Residue replacements in a minibinder against thymidylate kinase

The target was thymidylate kinase from Sulfurihydrogenibium sp.

Target sequence: MFVVLEGIDGSGKTTLISILNKRISNSIILKENTDFVSEMERNPENAVEIFERFCKERIEFSDKVREYLRLGKTVILDRYFPSSLCYQIGACEERGFDCNGLADVYQKYYPKWLKPDLIFILSTDLQTCIERIKERGELVEENILRKVKECYDSLSDLVDNVYYIEDEKDVFSIIKSIKKV

Starting binder sequence: GLEEIMSHMTLIEYVMYKQAVKDIADAREALAEALRSGASEAKIEKIRRKLARLIRLANKLLEKGKRRM

Modelled complex:
Amino acid sequence: MFVVLEGIDGSGKTTLISILNKRISNSIILKENTDFVSEMERNPENAVEIFERFCKERIEFSDKVREYLRLGKTVILDRYFPSSLCYQIGACEERGFDCNGLADVYQKYYPKWLKPDLIFILSTDLQTCIERIKERGELVEENILRKVKECYDSLSDLVDNVYYIEDEKDVFSIIKSIKKV
Amino acid sequence: GLEEIMSHMTLIEYVMYKQAVKDIADAREALAEALRSGASEAKIEKIRRKLARLIRLANKLLEKGKRRM
């Protein structure tokens, strides 16, 4: 089973991943390399090419996921293409990127990526997420985070197999209901 | 018309709508090939269910564009 976890910064995703890793037998937690994000910010004139390199690398990452699935593992992926939609494309104007260029690259590669069985989105409200980031002593770009939250809130209208959750109990309830024959 | 509806979509909605249209076309081709080749009833039904889901997603996206007109 291929499961993706999503949510804005401050939503509690790290805590959820830790709980799921301990409680789901024969599971593996994976995360893509996200160095491209800061590279895009440092080089906005080349952001589309940097994003395309990442989208191409995701094809190889999909092959890695397929391998674990063939071995009978449950793959729990910490962010996937919903993060690309919401963090890179959904906030592209606020970040000063070529929005149409990013969208064109996404469309070119999306068909080549392995599709997850389930996408869980943490539904923590925006203000709570902002407060948590500030309590950690981190700078928050509230306008960007608001655009990303709006994107995640609409994602069930854009992508199949999306479920909004508050905590691990919701995750196990949904997994249990799908596994019943 | 359709072009006017699409012009009222957000960028993300437009991207996902175009992807759904491509996936619908591919699923229709796969269904036609499965029927011509005499594929199993189970395989044909799986393709039909996928096609129905994609059409529902495309229709949801069109409704979003329409509501902004």

All structures, and all gains, losses and ties in binding, were computed rather than measured.

Design 1. L11→Y replaced a leucine in binder helix 2 that lay against target I89, C99 and A103. The predicted consequence for complex formation was a loss. The variant could not be placed reliably on the target, perhaps because a rigid aromatic ring was too bulky here. The starting binder remained the working design.

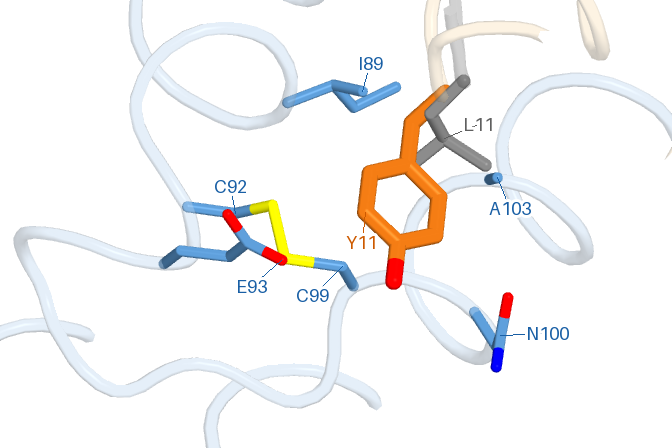
L11→Y beside target I89, C99 and A103, with the old side chain gray, the new one orange and target residues blue. Each close-up shows one of several predicted models, with close polar atoms joined by dashes; the text counts only contacts that most of the models share.

Design 2. I12→A and M16→L were combined in helix 2. I12 had touched target L85, G90, C151 and L158, and M16 had touched L85 and L158. Against the working design, the pair was predicted to lose on binding. No dependable binding mode emerged. Both replacements shortened the reach toward a largely nonpolar surface, but their effects could not be separated.

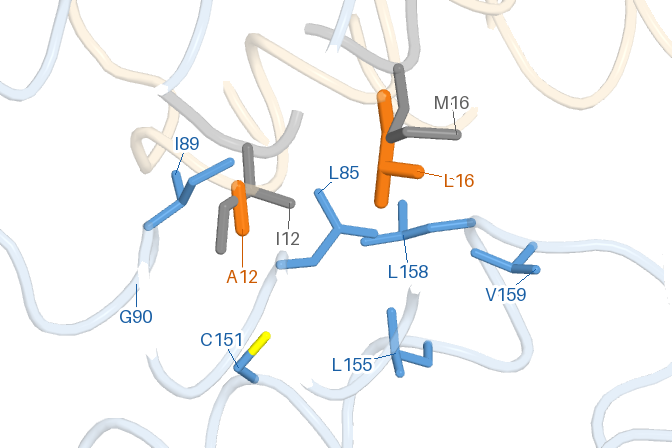
I12→A and M16→L near target L85, G90, C151 and L158.

Design 3. I12→G removed the side chain facing target L85, G90, C151 and L158, while L57→F enlarged a helix 3 residue that only grazed target D157. Carrying both, the binder was expected to attach less firmly. Its placement was uncertain. Glycine offers no side chain for packing and tends to destabilize helices, making it a plausible, though unisolated, cause.

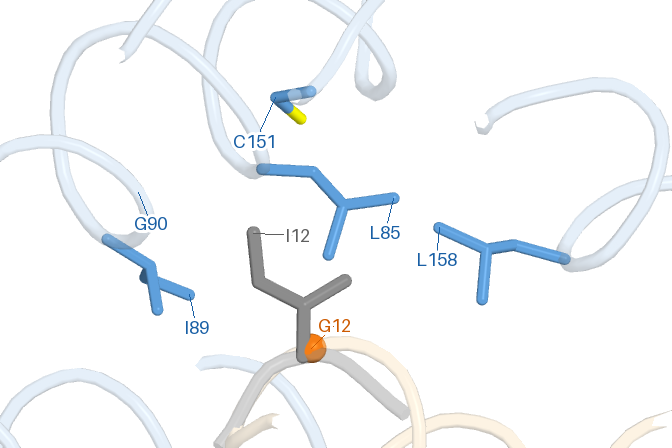
I12→G overlaid on the working design's pose, with target L85, G90, C151 and L158.

Design 4. E13→V in helix 2 and L61→S in helix 3 replaced two residues resting on target L158. Predicted binding afterward was reduced. The complex was too uncertain to assign new contacts. Valine's weak preference for helices or thinner coverage of L158 might have contributed.

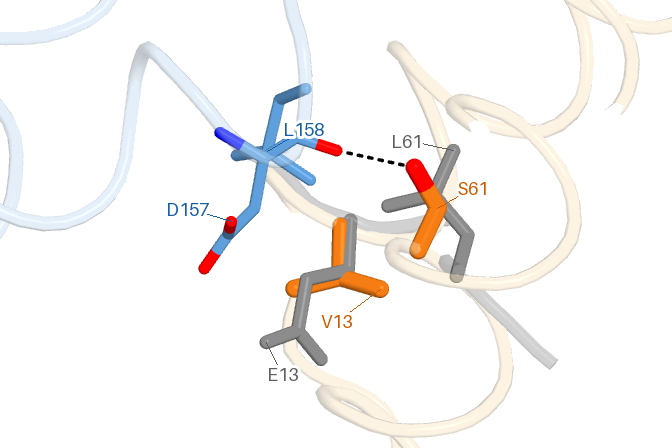
E13→V and L61→S near target D157 and L158.

Design 5. M16→F was paired with L61→S. M16 had contacted target L85 and L158, and L61 had contacted L158. This variant was judged a greatly improved binder in the prediction and became the working design. F16 reached target F81, L85, Y106, L155, L158 and V159, whereas S61 scarcely met L158. Binder I12 exchanged target G90 for L155, binder Y14 gained target A103, and binder K18 formed a salt bridge with target D104. The broad aromatic ring probably filled the hydrophobic patch better than methionine, although neither replacement was tested alone.

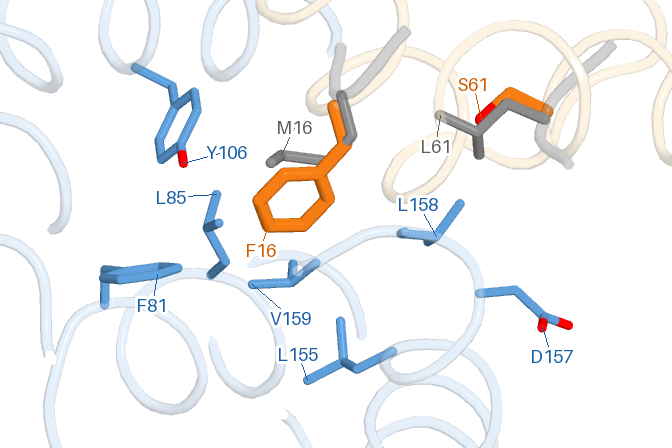
M16→F and L61→S with target F81, L85, Y106, L155, L158 and V159.

Design 6. K18→N and S61→D came next. K18, in helix 2, had a salt bridge with target D104, as well as packing and a backbone hydrogen bond with Q107; S61 only brushed target L158. The computed consequence for complex formation was a large loss. No reliable arrangement was found. Asparagine could not retain the salt bridge, and aspartate added negative charge near an acidic stretch of the target, so either could have been responsible.

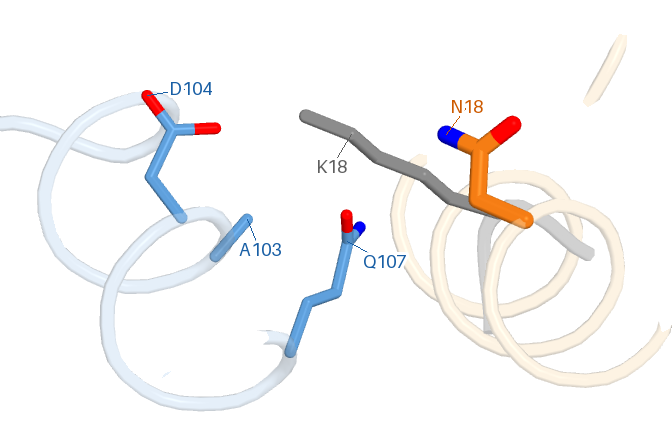
K18→N beside target A103, D104 and Q107.

Design 7. I12→R was combined with L57→F. In the working design, I12 lay against target L85, I89, C151, L155 and L158, and L57 against L158. The pair was predicted to win on binding and was carried forward. The binder shifted on the target. R12 packed against I89 and C151, hydrogen-bonded to S154 and made a backbone hydrogen bond to E93, while F57 rested on D157. Binder L11 gained target C92 and E93, including a backbone hydrogen bond to the latter. Binder E13 left target L158, and binder V15 left L85 and Y106. Arginine's long nonpolar stem and polar tip may have suited the border of the hydrophobic patch, but its contribution was not separated from that of F57.

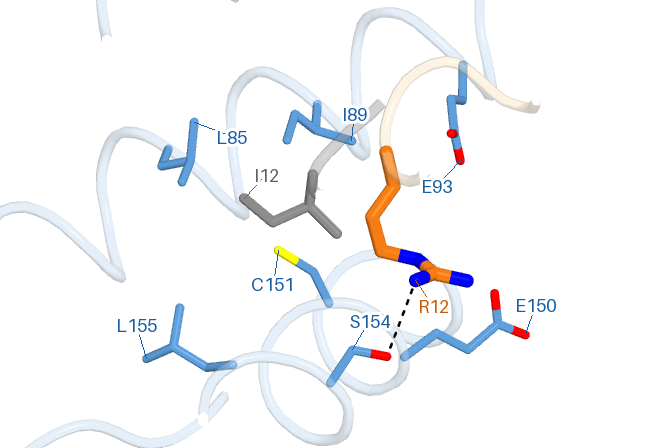
I12→R with target I89, E93, C151 and S154.

Design 8. Q19→M replaced a helix 2 glutamine lying against target Y106 and L158. With this replacement, the binder was expected to attach much less firmly. M19 kept both contacts and added L85, but binder L11 lost target I89 and binder Y14 lost target A103. These modest changes did not readily explain so large a decline.

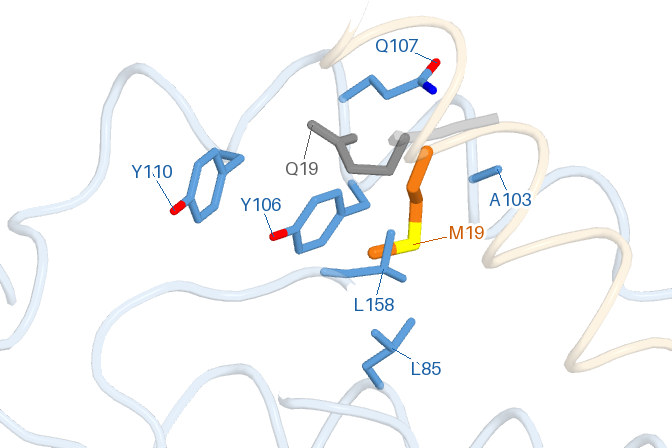
Q19→M near target L85, Y106 and L158.

Design 9. F16→L and A20→M were made together in helix 2. F16 now covered target C151, S154, L155 and L158, while A20 had only marginal contact with L158. Modelled binding was sharply reduced. The variant had no dependable position on the target. Loss of the ring or crowding by the longer methionine could each have accounted for this.

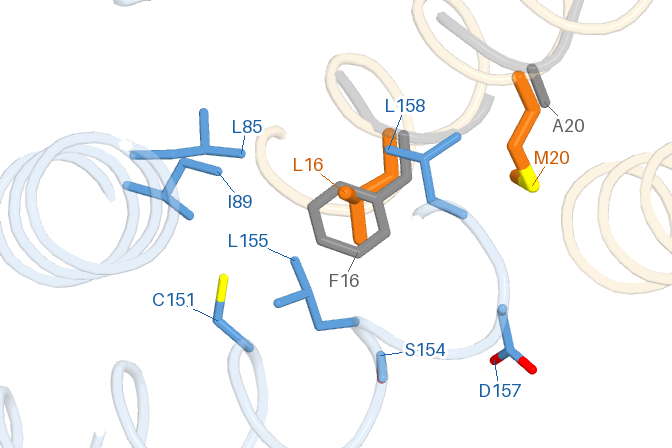
F16→L and A20→M overlaid on the working design's pose, with target C151, S154, L155 and L158.

Design 10. F16→L alone altered the residue covering target C151, S154, L155 and L158. The prediction was a severely impaired binder, again without a reliable placement. This replacement was therefore sufficient for a loss like that in design 9. Hydrophobicity alone was apparently not enough, and the site seemed to need the size and flat face of phenylalanine.

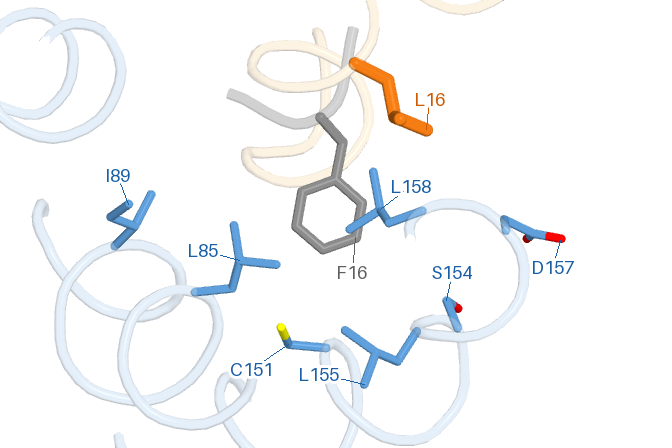
F16→L with target C151, S154, L155 and L158.

Design 11. Q19→M was combined with K22→N in helix 2. Q19 had touched target Y106 and L158, and K22 had touched Q107. A large loss in complex formation was predicted. M19 again added L85, and N22 both packed against and hydrogen-bonded to Q107. The new bond did not rescue the methionine variant, and the contacts left the decline unexplained.

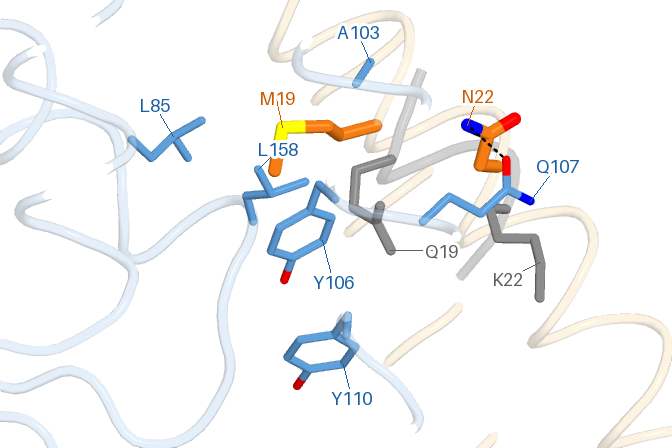
Q19→M and K22→N near target L85, Y106, Q107 and L158.

Design 12. S61→L restored the original leucine in helix 3, where serine had no persistent target contact. It was predicted to win on binding and became the working design. L61 had no persistent contact either, but binder F57, one helical turn away, gained target L158. The benefit was probably indirect, with leucine stabilizing the helix or supporting the ring. This also suggested that F16, rather than S61, had driven the gain in design 5.

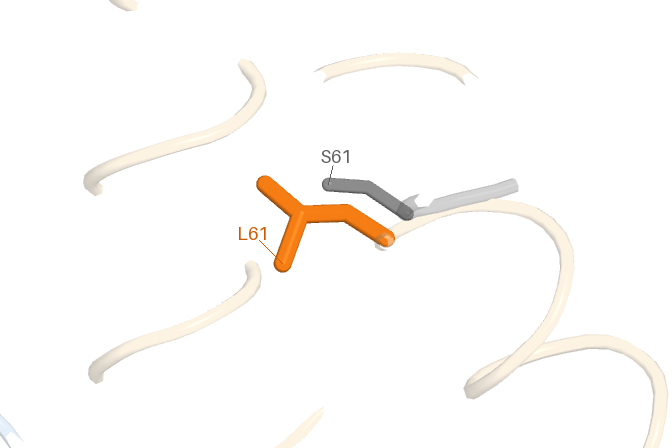
S61→L, with no target residue close enough to be drawn.

Design 13. L11→Q was paired with R53→Q. L11 had packed against target I89, C92, E93 and C99, with a backbone hydrogen bond to E93. R53, in helix 3, had lain against target D157, hydrogen-bonded to its backbone and formed a salt bridge with D160. The resulting binder was expected to attach less firmly. Q11 kept E93 and C99, touched D98 and bonded to the backbones of F97, C99 and N100, but left I89 and C92. Q53 bonded only to the S156 backbone. Binder Y14 also lost target A103, and binder L54 lost target L158. The new hydrogen bonds apparently did not repay the lost packing and charge pairing.

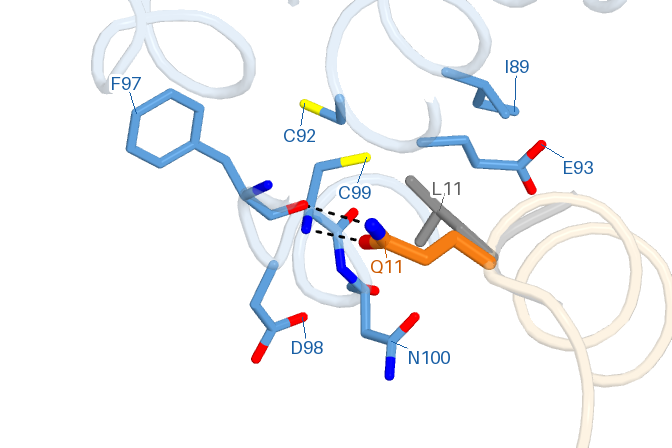
L11→Q with target I89, C92, E93, F97, C99 and N100.

Design 14. R12→L and K18→P were introduced together. R12 had touched target C151 and bonded to E93 and S154; K18 had touched target A103 and bonded to D104 and Q107. Computed binding was greatly reduced. L12 packed against L85, I89, C151 and L158 without hydrogen bonds, and P18 hardly reached Q107. Binder L11 gained target L102 but lost its bond to E93, binder V15 traded target I89 for L85 and Y106, and binder F16 lost target C151. Proline probably distorted helix 2 as well as removing the salt bridge, so leucine at position 12 could not be judged separately.

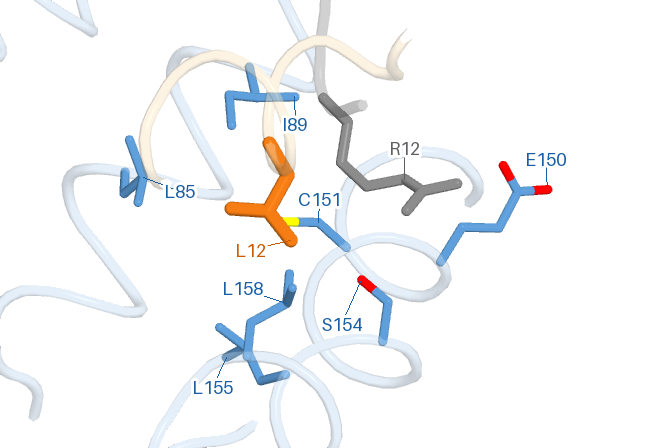
R12→L with target L85, I89, C151, S154 and L158.

Design 15. Q19→N and K22→Q shortened two helix 2 residues, the first touching target Y106 and L158 and the second Q107. The variant was predicted to be an impaired binder. N19 retained both contacts and added Q107, which Q22 now only skimmed. Weaker packing at position 22 may have mattered. Alternatively, since methionine had also fared poorly, position 19 may have needed both the length and the amide of glutamine.

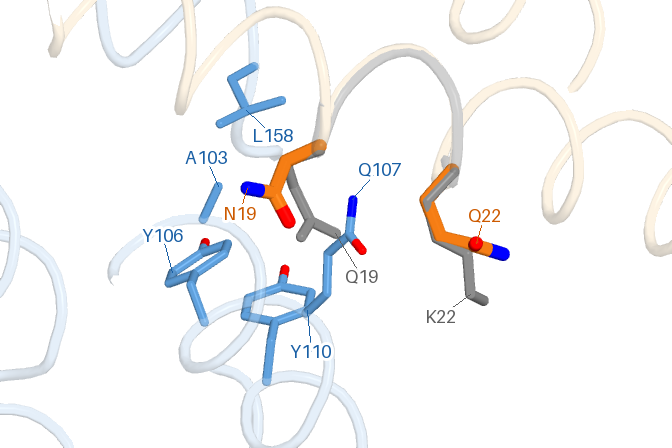
Q19→N and K22→Q near target Y106, Q107 and L158.

Design 16. V15→T replaced a helix 2 valine packed against target I89, L102 and A103, and K60→H replaced a helix 3 lysine paired with target D157. The prediction showed essentially no difference in complex formation, and the working design was kept. T15 retained I89 and A103, while H60 made no lasting contact. Binder Y14 lost target N100, and binder K18 lost target A103. Threonine's similar shape may have preserved enough packing, and the K60 salt bridge appeared dispensable.

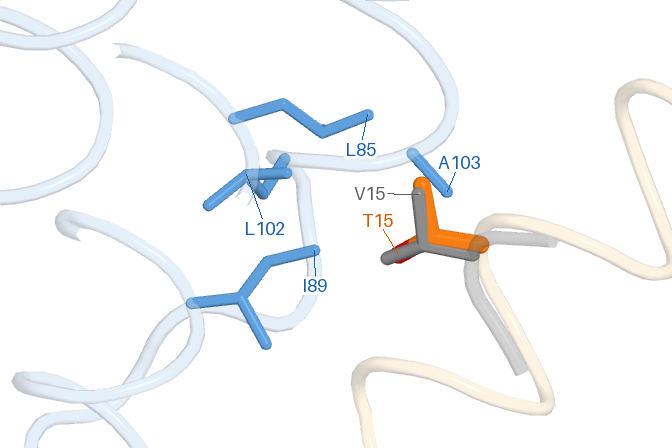
V15→T with target I89, L102 and A103.

Design 17. L11→Y was combined with F16→A. L11 had contacted target I89, C92, E93 and C99, and F16 had contacted C151, S154, L155 and L158. Against the working design, the pair was predicted to lose heavily on binding. No trustworthy complex emerged. This agreed with the earlier losses on introducing tyrosine at position 11 and on shrinking F16.

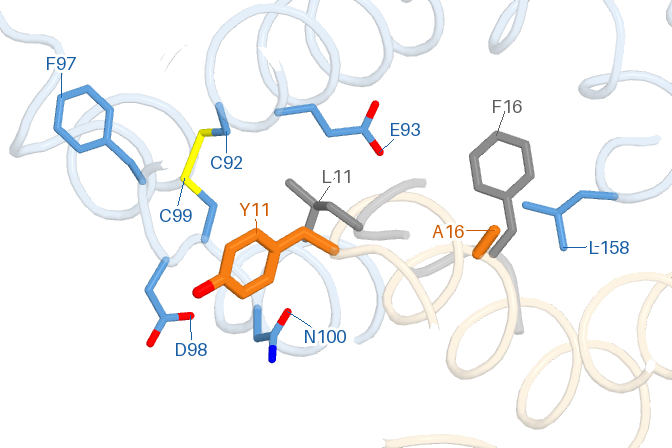
L11→Y and F16→A overlaid on the working design's pose, with target C92, E93, C99 and L158.

The best overall was design 12, which differed from the start by I12→R, M16→F and L57→F. Its interface was modelled with confidence, and its predicted binding was far better than that of the starting binder.

Final binder sequence: GLEEIMSHMTLREYVFYKQAVKDIADAREALAEALRSGASEAKIEKIRRKLARLIRFANKLLEKGKRRM

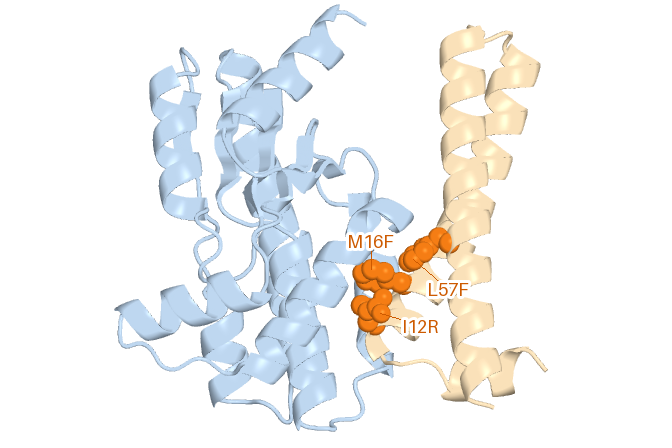
The final complex, with the target pale blue, the binder pale orange and side chains that differ from the start shown as orange spheres.

For this target, the predictions favored a binder whose helix 2 carried most of the interface. The clearest preference was for a large aromatic residue at binder position 16, against target C151, L155 and L158. Leucine was favored at position 11 beside target I89 and C99, and glutamine at position 19 beside target Y106. Less direct evidence supported arginine at position 12, bonding to target E93 and S154, and lysine at position 18, paired with target D104. Position 15 accepted a small branched side chain, either valine or threonine.

In binder helix 3, the favored arrangement placed F57 over target D157 and L158, L61 in apparent support, and R53 opposite target D160; lysine at position 60 seemed optional. The predictions argued against tyrosine at position 11, leucine or alanine at 16, methionine at 19 and serine at 61. Glycine or alanine at 12 and asparagine or proline at 18 also appeared best avoided, although each was tested only alongside another replacement.